How does a small protein grip a surface where greasy side chains lie next to charged and polar ones? It has to cover the first kind without stranding the second away from water. That is the problem posed by this site on a gas vesicle protein from Pseudomonas, where leucines and a phenylalanine share a face with arginine, glutamate and asparagine.

The target: MVWHGRQTDWLLQRLVQLVNNTELEFGITLTVDAGLISGQLISGKHYFKTMAEAFGGGSADETQEIRDAFKSLWLDEDEGGSPPVQFIHLKNARFFIGGQLEPHGVLWRGTIASVTGFNLGELVA

The starting binder, a helical miniprotein of 85 residues: MSLRERLYKVLKNLIEHMKDEEMKKELIEAAEKLDLEELVDTGDAIGVLVVLYDEKKGARVSEEALEKFEKDWEEVVKEVKEEEQ

Structure prediction before any mutation:
């Protein structure tokens, strides 16, 4: 099949679609402009749920407003997503830049179009 | 046997070649939960993950097993699309 898409990795899109449609998560390393980023590939739903839990651990009114804002983003991702997935989400994401792997992981979201290559597995130091 | 079960069986046969027993079980469980439409849309991505993940662990799925999977998968998906018409 011939596409008009520019440097979009359909294999990576299918792996992202896979994690969005299942409960699978697995290690992956992405090549991006800044270098390599290593983490666990997760669904968009998992990403926003984790964000909501990180801000919504308490029951204060301000915390609830933040949680509701993240829930709204989660619903928009499900309802408004275009047929081809556009975003990729990692947990425990660590950059490898200049021969150094960051010591702590973070949640990370990016566009699939910004990834120039990938391999399965997380980097180990 | 249904088209769903045929696709699942084709996919499971490939997954069973995995050396990593934990990932094998996780992939089988994920595949069992997919309905026909989800298998058509996503199931071959599980197959690709099998190949890439095993190579990461130093194992190899044979070229013959991969070719058989691709042929069998395409054949069943073609039947799915023909029945939708």
């Amino acid at each position: 099949m011939v596409w008009h898409g520019r440097q979009t990795d359909w294999l990576l899109q299918r792996l992202v679609q896979l994690v969005n449609n299942t409960e699978l998560e697995f290690g992956i390393t992405l090549t991006v402009d800044a270098g390599l980023i290593s983490g666990q590939l997760i669904s968009g739903k998992h990403y926003f749920k984790t964000m909501a839990e990180a801000f919504g651990g308490g029951s204060a009114d301000e915390t609830q407003e933040i949680r509701d804002a993240f829930k709204s983003l989660w619903l928009d991702e499900d309802e408004g997503g275009s047929p081809p997935v556009q975003f990729i989400h990692l947990k425990n994401a660590r950059f490898f830049i200049g021969g150094q792997l960051e010591p702590h992981g973070v949640l990370w979201r990016g566009t699939i179009a910004s990834v120039t290559g990938f391999n399965l597995g997380e980097l180990v130091a | 046997m249904s088209l769903r079960e045929r696709l699942y069986k084709v996919l499971k046969n490939l997954i069973e070649h995995m050396k990593d027993e934990e990932m094998k079980k996780e992939l089988i469980e994920a595949a069992e939960k997919l309905d026909l439409e989800e298998l058509v849309d996503t199931g071959d991505a599980i197959g690709v993950l099998v190949v890439l993940y095993d190579e990461k662990k130093g194992a190899r799925v044979s070229e013959e097993a991969l070719e058989k999977f691709e042929k069998d998968w395409e054949e069943v998906v073609k039947e799915v699309k023909e029945e939708e018409q």

All structures and effects here come from computational assessment of the interface, not from experiment. Every swap is in the binder, and each mutant is compared with the template, the best design so far.

What happens with L27Y and D41V together? A large loss is predicted. In the template, L27 on the binder's second helix rests against the target's L24, and D41 on its third helix makes a backbone hydrogen bond with the target's R14. Tyrosine adds bulk and valine removes a charge, but the mutant has no reliable placement to show which matters.

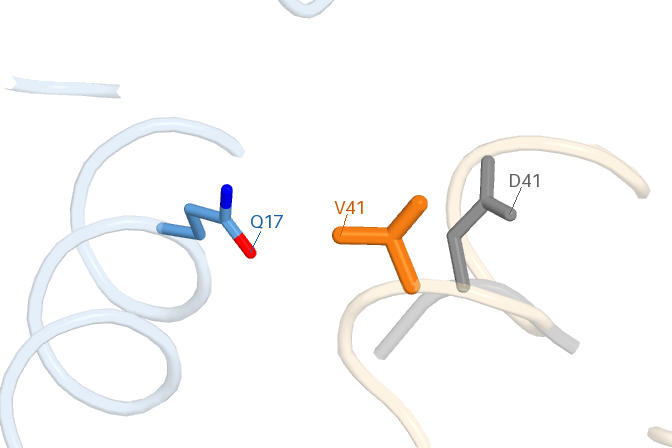
D41V near the target's Q17, with the old side chain gray, the new one orange and target residues blue, as in all the close-ups. Each close-up shows one of several predicted models, with close polar atoms joined by dashes; the description keeps to bonds found in a majority of the models.

How about D41L, A45L and L52I, all on the third helix? This mutant is predicted to bind far worse, and its position is uncertain. Binder A45 lies against the target's R14, and L52 against its L120. Leucine may be too large for the alanine's place, though D41 also loses its charge again.

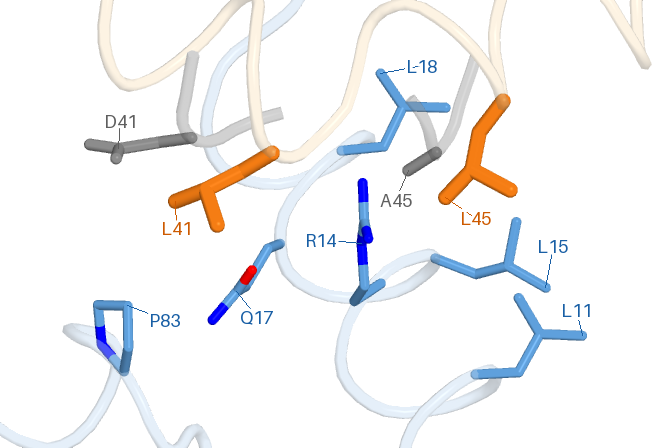
A45L and D41L with the target's L11, R14, L15, Q17 and L18.

What do M23I and V40Q do? Predicted affinity decreases sharply, with no trustworthy model of the complex. Binder M23 only grazes the target's F26, and V40 has no lasting contact, so the interface does not explain the loss.

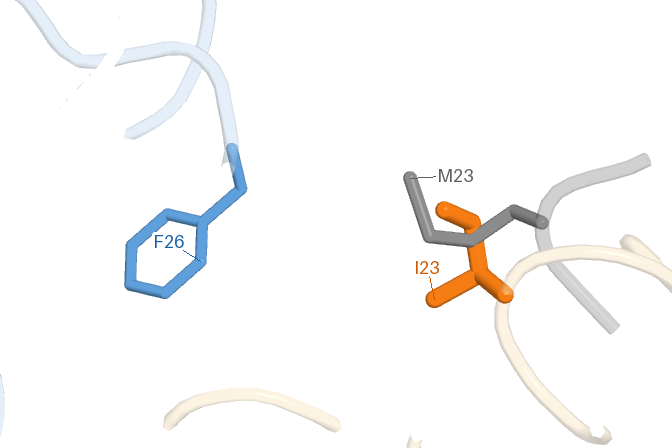
M23I beside the target's F26.

Suppose we combine M23Y, V48F and L49I? We get a predicted loss. Binder V48 meets the target's L11, while L49 lies among its L18, F26 and L120. The swaps stay largely hydrophobic but alter shape, adding rings at 23 and 48 and a branch near the backbone at 49. They may fit poorly, though the mutant's placement is too uncertain to tell.

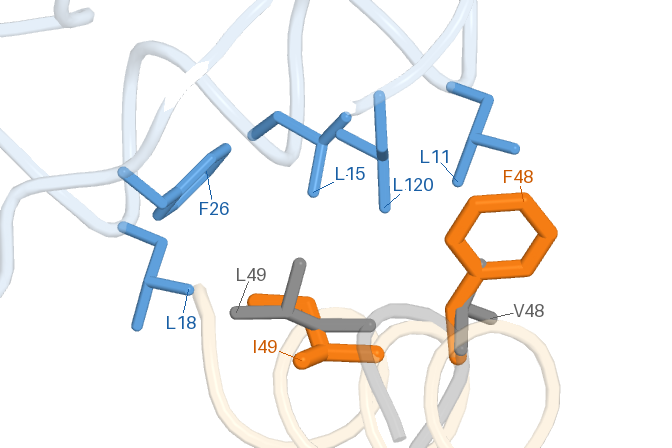
L49I and V48F with the target's L11, L15, L18, F26 and L120.

And E29K with K33Q, on the second helix? Predicted affinity increases greatly. K33 forms a salt bridge with E23 in a target loop; Q33 instead nestles against T22 and E23 and hydrogen-bonds to the backbone of E23. Position 29 has no steady contact before or after. Binder L34 now reaches the target's N21 and T22, and E38 its N21, while K56 leaves L120. A neutral amide may seat this loop better, with K29 keeping positive charge nearby, but the credit belongs to the pair. Both swaps enter the template.

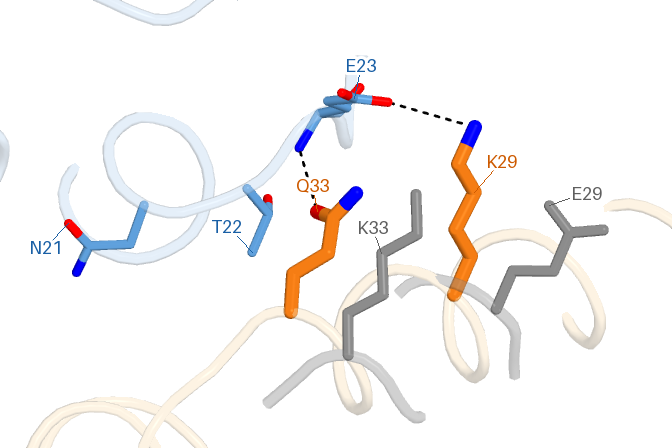
K33Q and E29K with the target's N21, T22 and E23.

Where do D44I and Y53F take us? The pair is predicted to be helpful. D44 gives up a salt bridge to the target's R14, and I44 finds no steady partner, although binder D41 regains its backbone hydrogen bond with R14. Y53 touches the target's L120, whereas F53 touches both L120 and F26. Dropping the hydroxyl plausibly suits this nonpolar patch. Both swaps are carried forward.

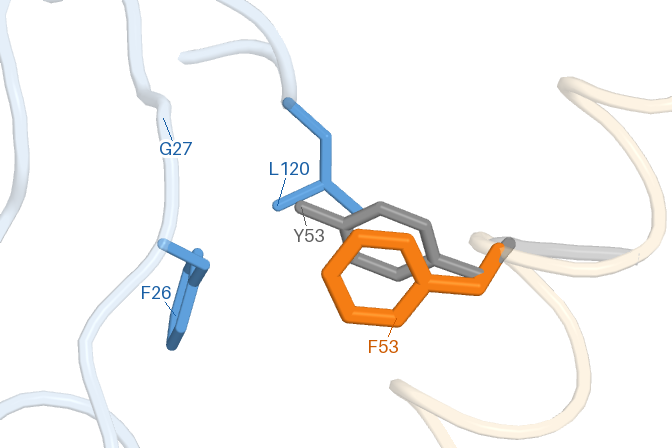
Y53F with the target's F26, G27 and L120.

What of A30K and L49F? This is expected to be a much weaker binder, with no dependable docking. Binder A30 sits against the target's T22 and L24, and L49 now lies among its L15, F26 and L120. Both places look enclosed, so a long charged chain or a rigid ring could hold the surfaces apart.

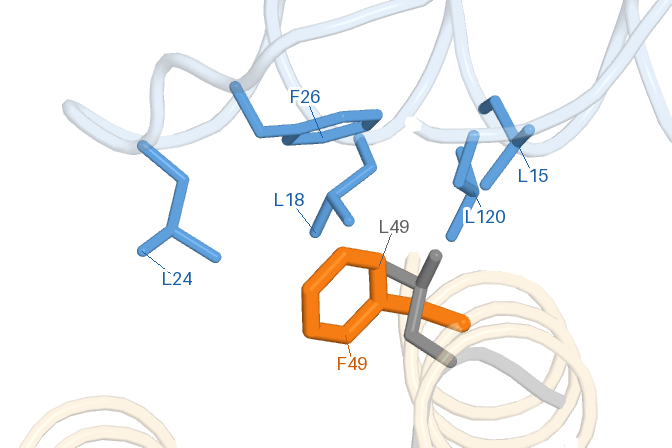
L49F among the target's L15, L18, L24, F26 and L120.

Do I46L and L52M make a difference? They are predicted to be harmless, leaving binding about the same. L46 meets the target's L18 as isoleucine does, M52 keeps the contact with its L120, and binder L34 also reaches L18. Nonpolar chains of similar size seem to do the same job here. The template stays as it is.

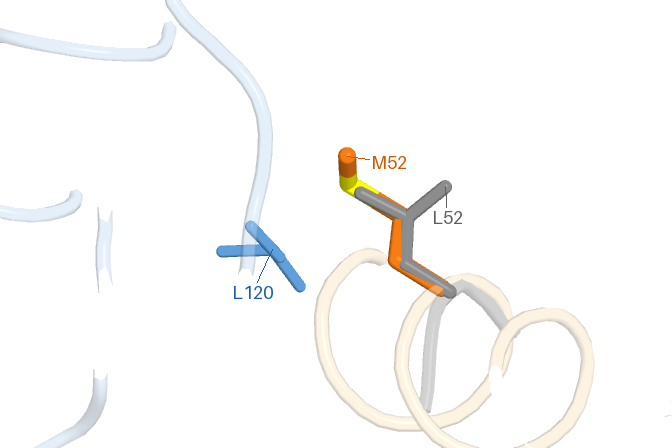
L52M beside the target's L120.

What follows from A30Y and L52W? The mutant is predicted to bind worse. W52 still meets the target's L120, but Y30 lies on L18, N21 and T22, where alanine lies on T22 and L24, and the whole binder shifts. Binder Q33 loses its hold on the target loop; E26 takes over the hydrogen bond to the backbone of E23, and M23 reaches L24. The added bulk appears to force a less favorable seating.

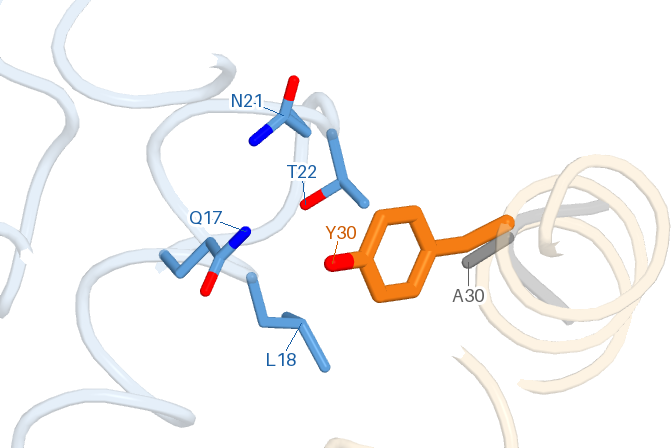
A30Y with the target's Q17, L18, N21 and T22, the old binder overlaid on the new pose.

How do E26R, I46R and K56F fare? They are predicted to be very harmful, and no clear binding arrangement emerges. Binder E26 only brushes the target's L24, K56 lies on its L120, and I46 covers its L18. Burying arginine's charge against a leucine would be costly, making I46R a plausible but unproven cause.

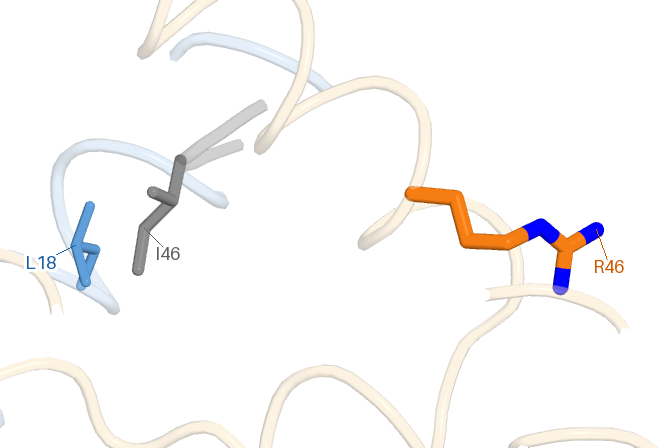
I46R by the target's L18, the mutant overlaid on the template's pose.

What if the swaps are L34H, A45G and L49Y? Predicted affinity falls steeply, and the placement becomes unreliable. L34, in a binder loop, normally leans on the target's N21 and T22, and histidine makes it more polar. Glycine removes the methyl group that meets the target's R14 and may loosen the helix, while tyrosine brings a hydroxyl into the greasy surroundings of 49.

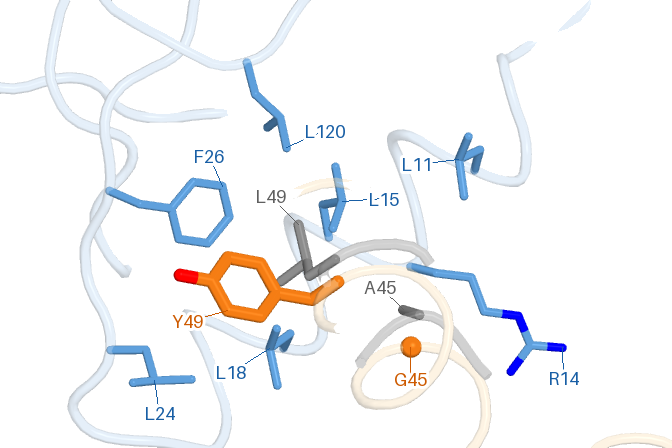
L49Y and A45G with the target's L11, R14, L15, L18, F26 and L120.

What comes of T42F with L52A? The result is a large predicted loss, without a credible model of the complex. Binder T42 fits against Q17 and L18 on the target helix, where a ring may not have room. Alanine shortens the side chain facing the target's L120. This mutant cannot separate the two effects.

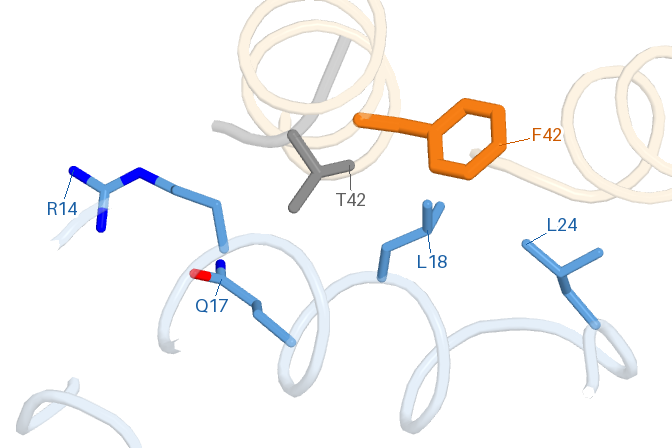
T42F with the target's R14, Q17, L18 and L24, overlaid on the template's pose.

And T42H with L49Y? This mutant is expected to be a far weaker binder, again of uncertain position. Rings replace the threonine against the target's Q17 and L18 and the leucine against its L15, F26 and L120. Crowding would fit the earlier results at both positions, although neither has been changed alone.

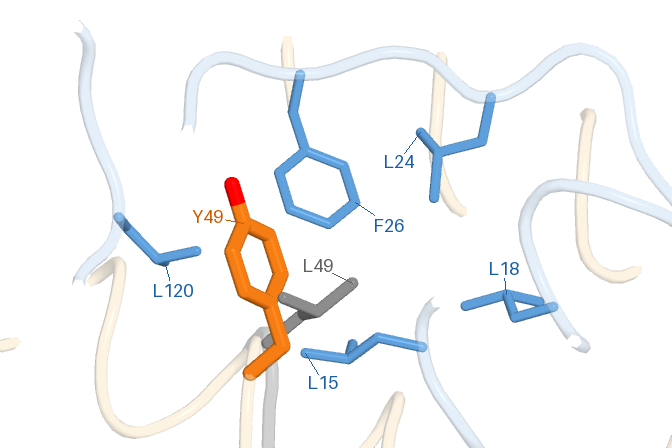
L49Y with the target's L15, L18, L24, F26 and L120, overlaid on the template's pose.

What would E26L, L34D and F53V do? They are predicted to be strongly harmful, leaving no settled pose. Binder position 26 has little contact to lose. Aspartate at 34, however, puts a negative charge where leucine meets the target's N21 and T22, not far from its acidic E23, and valine at 53 may be too short to span its F26 and L120.

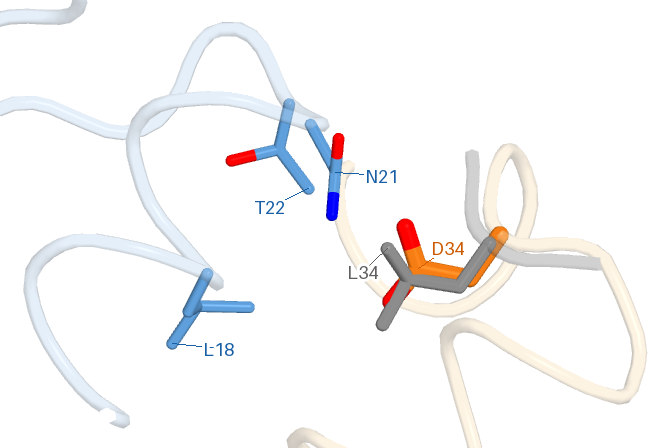
L34D with the target's L18, N21 and T22, overlaid on the template's pose.

How does the binder take L34K and I46H? It is predicted to bind much worse and cannot be placed with confidence. Both swaps trade hydrocarbon for polar groups, at 34 against the target's N21 and T22 and at 46 against its L18. Losses now accompany either charge at 34, suggesting that nonpolar packing matters there, though other swaps always come along.

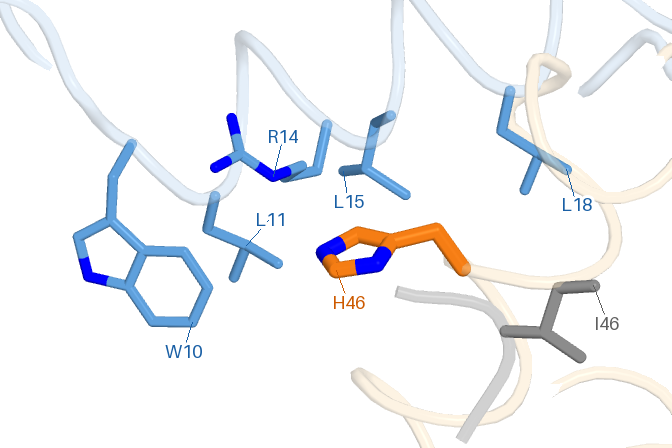
I46H with the target's L11, R14, L15 and L18, overlaid on the template's pose.

What about E26K, G47A and L52A? Together they give a predicted gain. Like the glutamate it replaces, K26 grazes the target's L24, and it also brushes the acidic E25, where positive charge may help. Position 47 makes no steady contact either way, but alanine generally stabilizes a helix better than glycine. A52 still touches the target's L120, so a long chain seems unnecessary, which casts suspicion on T42F in the earlier pairing. All three swaps join the template.

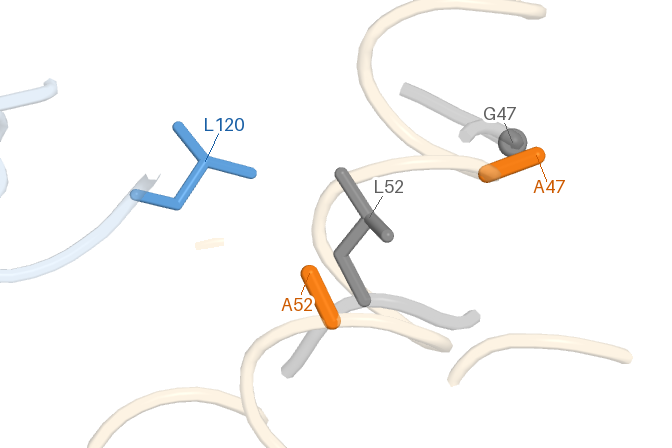
L52A and G47A with the target's L120.

What is the effect of Q33M and L34Y? Predicted affinity decreases markedly. Methionine lacks the amide with which Q33 bonds to the backbone of the target's E23, and it keeps no steady contact. Y34 only skims the target's L18 and N21, where leucine rests on N21 and T22. Binder K26 settles on the target's L24, but A30 loses L24, E38 loses N21 and T42 loses Q17, suggesting a wider loosening.

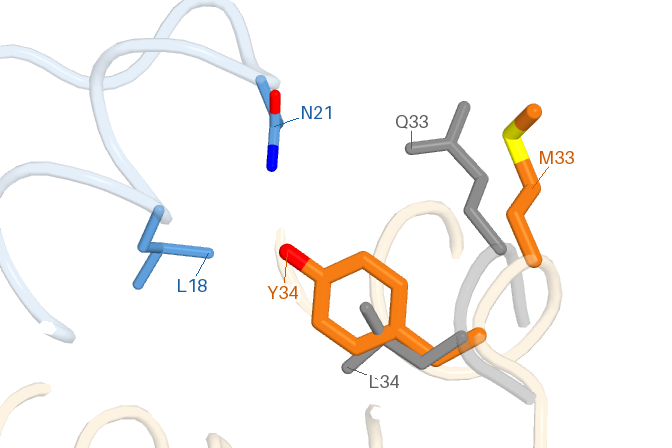
L34Y and Q33M with the target's L18 and N21, the old binder overlaid on the new pose.

The best design therefore carries E26K, E29K, K33Q, D44I, G47A, L52A and Y53F, and it is predicted to bind far better than the start. In its confidently modelled interface, binder K29 forms a salt bridge with the target's E23, D41 hydrogen-bonds to Q17, and K56 to the backbone of L120.

Its sequence: MSLRERLYKVLKNLIEHMKDEEMKKKLIKAAEQLDLEELVDTGIAIAVLVVAFDEKKGARVSEEALEKFEKDWEEVVKEVKEEEQ

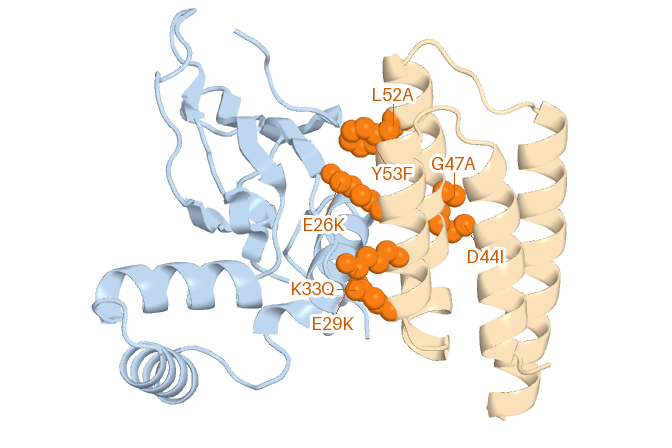
The whole complex, with the target pale blue, the binder pale orange and side chains that differ from the start as orange spheres.

So what does this target want? The predictions favor a closely fitted nonpolar face on the binder's third helix: V48 on the target's L11, isoleucine or leucine at 46 on L18, L49 among L15, F26 and L120, and F53 across F26 and L120. Alanine is enough at 52. Compact side chains are favored where the binder lies close to the target, with A45 and T42 against its helix and A30 against its loop. Around that loop, the predictions favor binder leucines at 27 and 34, glutamine at 33 to bond with the backbone, and lysines at 26 and 29 near the target's glutamates. The salt bridge from binder position 44 appears dispensable.

Because the swaps come in groups, the cautions are inferences too. The predictions argue against bulky side chains at binder positions 30, 42 and 45, aromatic rings at 49, charged or polar groups at 34 and 46, and giving up the amide at 33.